Student: What surface does this 63-residue minibinder cover on its target, a bacterial solute-binding protein family 5 domain-containing protein?

Target: MINSHFQAVEKTINDDPLVITFDLERIYTSQIRAYIKGKINFADGTSLALFQHVQIAENGLDITDYRYHYMNADGQMIFRYDNAPHHREIETFPHHKHLQTGLQCAIMPTVKDILREIDLIIMEALI

Starting binder: QPPAGEAETEADFKARVRALYGELAKGYTPAETRAIIIELILDFLAEQSPEVRERVEERRRRQ

The two are predicted to dock like this:
Amino acid sequence: MINSHFQAVEKTINDDPLVITFDLERIYTSQIRAYIKGKINFADGTSLALFQHVQIAENGLDITDYRYHYMNADGQMIFRYDNAPHHREIETFPHHKHLQTGLQCAIMPTVKDILREIDLIIMEALI
Amino acid sequence: QPPAGEAETEADFKARVRALYGELAKGYTPAETRAIIIELILDFLAEQSPEVRERVEERRRRQ
Repeated sequence: MINSHFQAVEKTINDDPLVITFDLERIYTSQIRAYIKGKINFADGTSLALFQHVQIAENGLDITDYRYHYMNADGQMIFRYDNAPHHREIETFPHHKHLQTGLQCAIMPTVKDILREIDLIIMEALI
Repeated sequence: QPPAGEAETEADFKARVRALYGELAKGYTPAETRAIIIELILDFLAEQSPEVRERVEERRRRQ
């Protein structure tokens, strides 16, 4: 269950034509808990720092913690999605999105959602 | 030896893609149009980056 989930995450990343390289590490903390972490580099020099912690639950696999931090070649944030419990005032707590303009409400995205958003950002910058 | 006029500027590339986008949207779905545009972007970036070129060639070999 955990292995097939992380395999699907890596396949989704590898299948994105705008991904040039990626380096992801799986760390298993128990038979029911693990995380995947690393960096994905895109064709335009931007990158995504990815962290996702999962655990086995009664009705499947839970993503308990995540951080998807997208940045330009200089390391400046373009966006970040995470569920760190620091913003209790927002409707989507603990889920939120950071932009250069500030904090937004956001539901938990999938890795596919994140890559789709990045693809659009790269396309819009070059069309 | 470098071909004369090989380097397409980013501005010229953007103008070419915008003109093509209008024609593609008449005949293709939005998803098909995006896929075509992504391939054009990769070709443009591959001319400027050996790393991009190598990855594009690797991906195309797997297909």

Tutor: Its three helices cover a largely nonpolar patch: target Asn14 to Ile20, Ala43, and the chain's end from Met123 to Ile127. All structures and binding changes reflect a model's assessment of each variant, computed rather than measured. Each trial builds on the best design so far, the reference.

Student: What does p.Lys14Leu + p.Ile38Met do to complex formation?

Tutor: It is predicted to be strongly disfavoured. Binder Lys14 hydrogen-bonds to the target's Ala125 backbone, which leucine's side chain cannot do, while binder Ile38 rests against target Pro17, Leu18 and Met123. The variant has no reliable placement, and either replacement could be responsible.

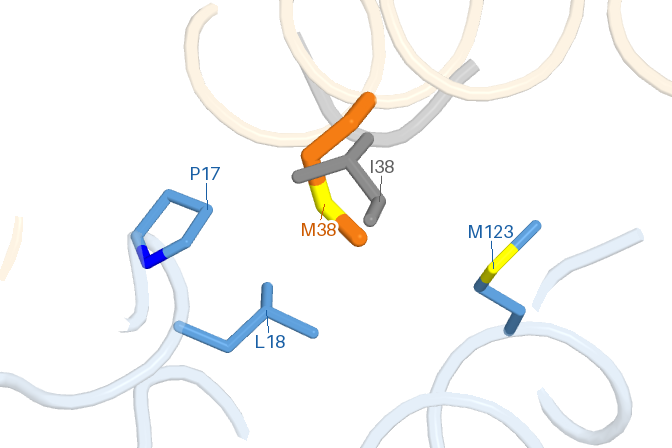
p.Ile38Met overlaid on the reference pose, with the old side chain gray, the new orange, and target Pro17, Leu18 and Met123 blue. Here and below, any dashes link polar atoms that lie close in one sampled model; the text follows the consensus of the predictions, so the two can differ.

Student: How does p.Leu42Phe stack up against the reference?

Tutor: Far behind in predicted binding. Leu42, on binder helix 2, meets target Pro17 and Leu18. Phenylalanine yields no convincing complex; perhaps its rigid ring fits poorly in these surroundings.

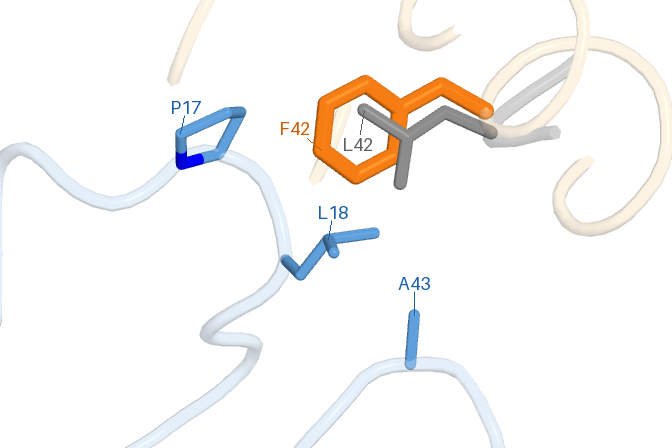
p.Leu42Phe overlaid on the reference pose, beside target Pro17, Leu18 and Ala43.

Student: If the binder carried p.Arg55Gln + p.Arg59Val, would binding strengthen?

Tutor: No, it is predicted to weaken greatly. On binder helix 3, Arg55 hydrogen-bonds to target Asn14 and the Val19 backbone, and Arg59 touches target Pro17. Shorter side chains may not reach, though the new contacts are uncertain.

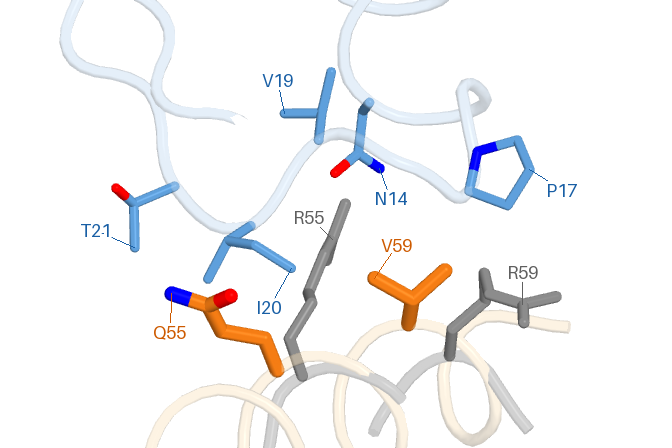
p.Arg55Gln + p.Arg59Val overlaid on the reference pose, near target Asn14, Pro17 and Val19.

Student: Should p.Lys14Val + p.Arg34Leu go into affinity maturation?

Tutor: No; it severely undermines modelled binding, leaving no dependable pose. Valine cannot supply lysine's hydrogen bond, and binder Arg34's contact with target Met123 may also suffer.

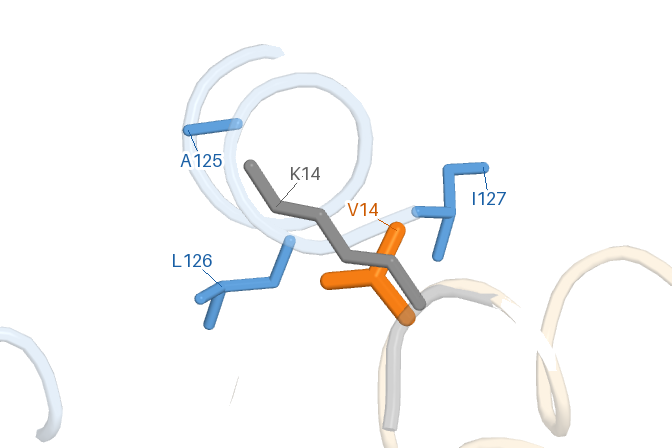
p.Lys14Val overlaid on the reference pose, beside target Ala125, Leu126 and Ile127.

Student: Assuming p.Leu42Pro + p.Arg55Ala were built, would it beat the reference?

Tutor: Probably not; it is expected to fall far short. Its placement is unresolved, but proline may distort binder helix 2 opposite target Pro17 and Leu18, and alanine lacks arginine's hydrogen-bonding group.

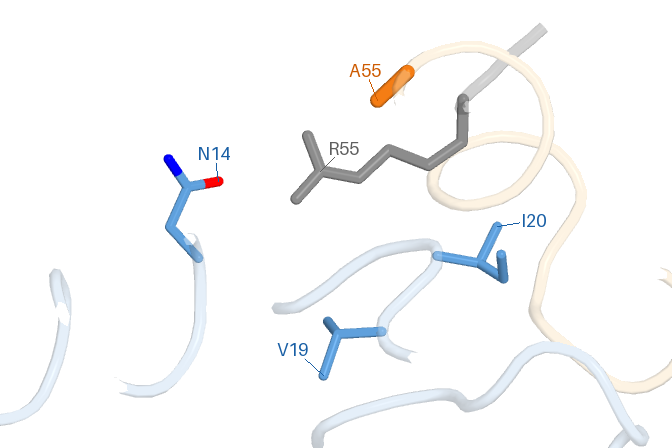
p.Arg55Ala overlaid on the reference pose, near target Asn14, Val19 and Ile20.

Student: How does p.Leu45Gln + p.Arg59Thr affect complex formation?

Tutor: It is predicted to be disfavoured, with no clear binding arrangement. Binder Leu45 lies against target Ala43 and Leu126, nonpolar neighbours that may suit glutamine poorly. Threonine might also miss target Pro17.

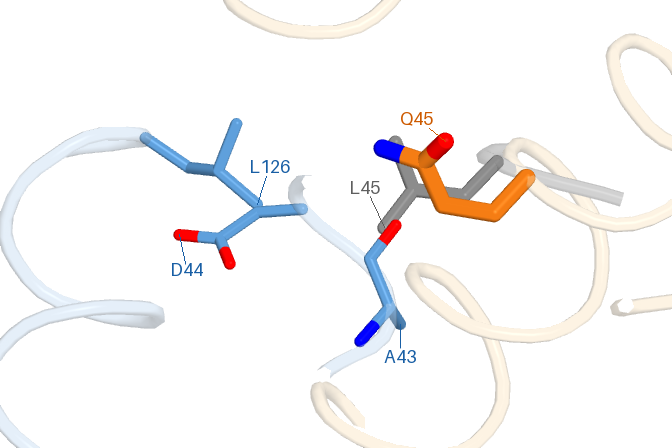
p.Leu45Gln beside target Ala43, Asp44 and Leu126.

Student: How does p.Val52Ile compare with the reference?

Tutor: Far behind, by prediction. Val52, on binder helix 3, nestles against target Ile20 and Ala43. One extra carbon leaves the pose in doubt, suggesting there is little spare room.

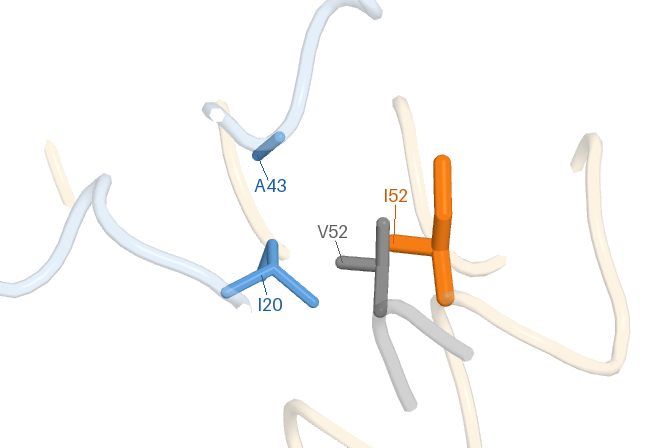
p.Val52Ile beside target Ile20 and Ala43.

Student: With p.Leu40Arg + p.Leu45Tyr, would binding get stronger?

Tutor: Yes, it is predicted to, and this becomes the reference. Binder Tyr45 keeps target Ala43 and trades Leu126 for Asp44; a ring with a polar tip may suit that mixed loop. Binder Tyr21 gains contact with target Ile127, and binder Glu51 with target Thr21. Binder position 40 has no persistent contact before or after, but this trial cannot separate the two replacements.

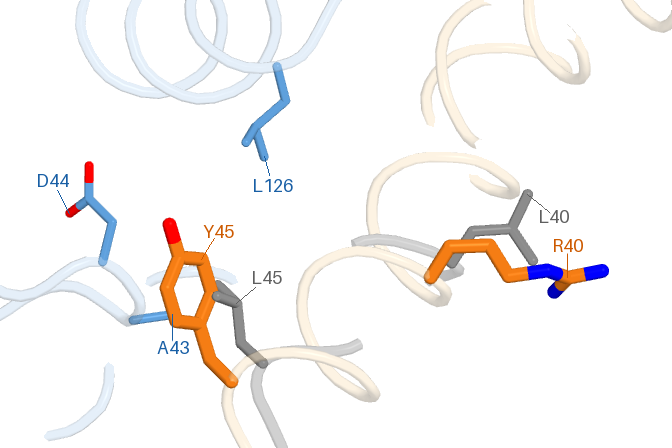
p.Leu40Arg + p.Leu45Tyr with target Ala43, Asp44 and Leu126.

Student: Does p.Phe13Asp + p.Glu51Gln belong in affinity maturation?

Tutor: No; predicted binding drops sharply, without a trustworthy pose. Binder Phe13 covers target Leu126, where burying aspartate's charge could be costly. The other replacement removes a charge beside target Ile20 and Thr21, and may contribute.

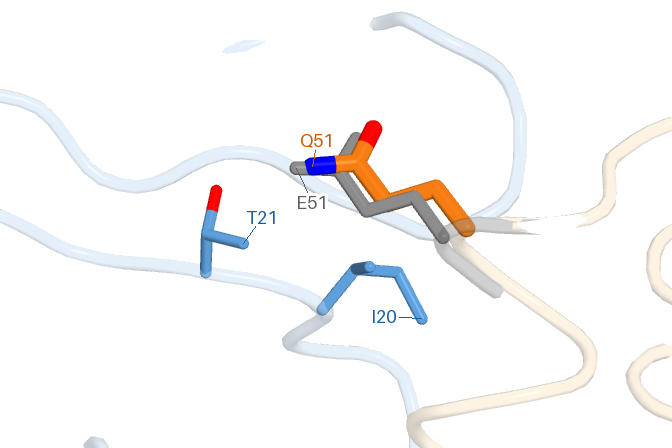
p.Glu51Gln beside target Ile20 and Thr21.

Student: If built, would p.Val17Leu outdo the reference?

Tutor: Most likely, by a large predicted margin, so it is the new reference. On binder helix 1, Val17 only grazes target Leu126 and Ile127, whereas leucine settles against both. Its longer reach plausibly buries more nonpolar surface, outweighing binder Arg59's lost hydrogen bond to the target's Asp15 backbone.

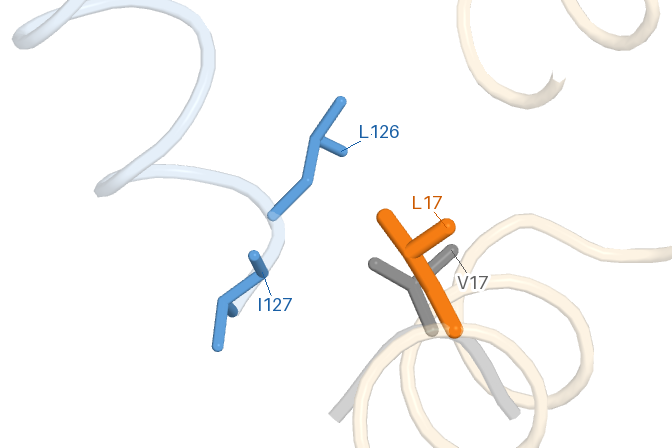
p.Val17Leu beside target Leu126 and Ile127.

Student: What is the prediction for p.Arg59Lys?

Tutor: Complex formation is predicted to be disfavoured. Arginine's packing against target Pro17 gives way to hydrogen bonds with the target's Asn14 and Asp16 backbone. The charge is unchanged, so arginine's broad, flat end may matter more than those bonds.

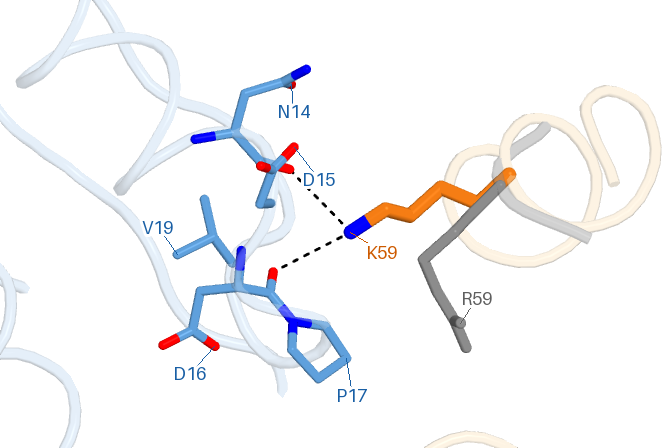
p.Arg59Lys near target Asn14, Asp16 and Pro17.

Student: Where does p.Gly27Leu + p.Arg59Asn stand against the reference?

Tutor: Far behind in modelled binding. Binder Asn59 loses target Pro17, probably for lack of reach. Binder position 27 has no lasting target contact either way, so any effect there is presumably indirect.

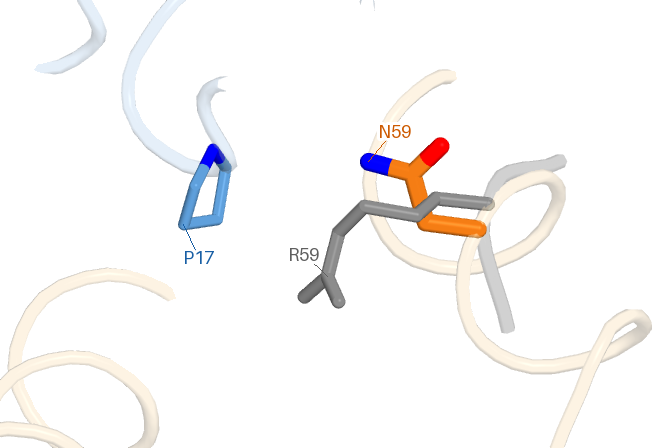
p.Arg59Asn with target Pro17.

Student: Would carrying p.Ile38Met + p.Leu42Tyr strengthen binding?

Tutor: No, predicted binding stays about the same, and the reference stands. Binder Met38 keeps target Met123 but leaves Pro17 and Leu18 for Asp119. Binder Tyr42 still meets target Pro17 and Leu18, so a ring can fit there in this setting. Gains, including a salt bridge from binder Arg62 to target Asp15, may offset losses such as binder Lys14's hydrogen bond.

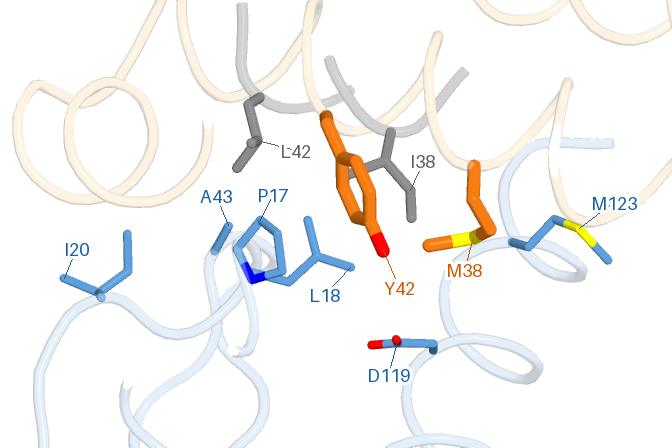
p.Ile38Met + p.Leu42Tyr with target Pro17, Leu18, Asp119 and Met123.

Student: Should affinity maturation include p.Lys14Gln + p.Ala25Arg?

Tutor: No; it is expected to undermine binding. Binder Gln14 bonds to the backbone of target Leu126 instead of Ala125, and binder positions 13 and 14 both stop packing against that leucine. Binder Arg25 newly brushes target Leu120, probably too lightly to compensate.

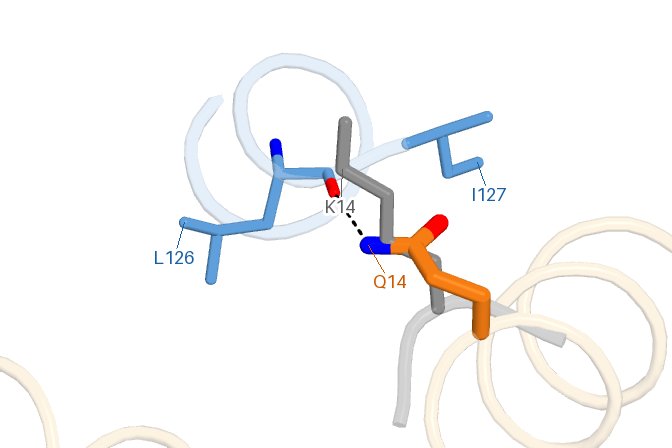
p.Lys14Gln near target Leu126 and Ile127, with the reference overlaid on the new pose.

Student: Assuming p.Arg61Ala were made, would it beat the reference?

Tutor: Probably not; they are predicted to be even, so the reference stays. Neither side chain steadily touches the target from this spot on binder helix 3, which may explain the tolerance.

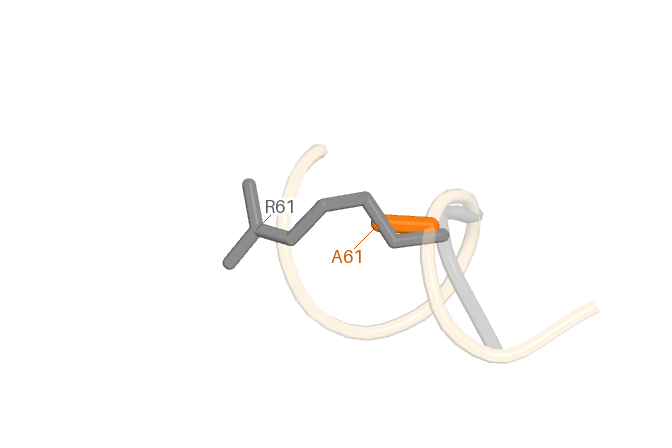
p.Arg61Ala, with no target residue close enough to draw.

Student: What happens to complex formation with p.Lys14Gln + p.Gly27Leu?

Tutor: It is predicted to be strongly disfavoured. Binder Gln14 preserves the bond to target Ala125 and the contact with Leu126, while binder position 27 remains unengaged, so contacts don't explain it. Both trials replacing that glycine fare badly, hinting that its backbone freedom matters, but neither isolates it.

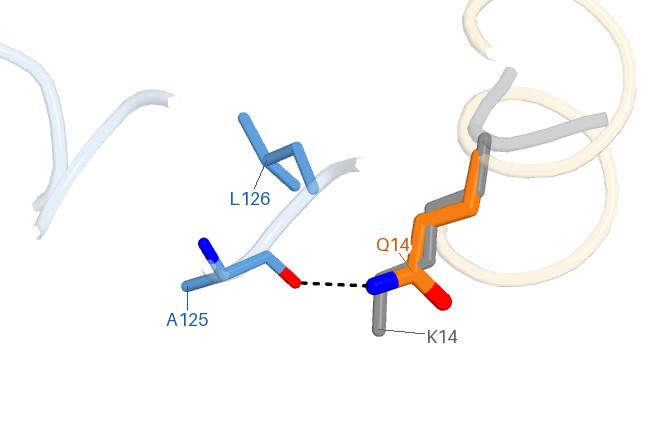
p.Lys14Gln beside target Ala125 and Leu126.

Student: Which design comes out best overall?

Tutor: The one carrying p.Val17Leu + p.Leu40Arg + p.Leu45Tyr, with a confidently modelled interface and far better predicted binding than the start: QPPAGEAETEADFKARLRALYGELAKGYTPAETRAIIIERILDFYAEQSPEVRERVEERRRRQ

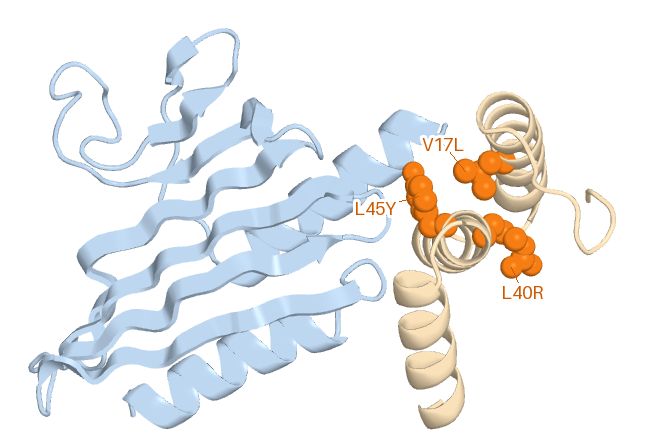
The final complex, with the target pale blue, the binder pale orange and the replaced side chains as orange spheres.

Student: So what does this target want from a binder?

Tutor: The predictions favour nonpolar cover for target Leu126 and Ile127, from binder Phe13, Tyr21 and Leu17, the only replacement to help on its own. On binder helix 2, they favour hydrophobic Ile37, Ile38, Ile41 and Leu42 across target Pro17, Leu18 and Met123. Binder Tyr45, introduced together with Arg40, covers target Ala43 and Asp44.

Around that core, they favour long, basic side chains: binder Lys14, Arg18 and Arg55 hydrogen-bonding to the target's backbone, and binder Arg59 lying against target Pro17.

They argue against isoleucine at binder position 52, lysine at 59, and phenylalanine at 42, at least in the starting design. Less certainly, since these changes come in pairs, they discourage replacing binder Phe13, Lys14, Gly27 or Arg55.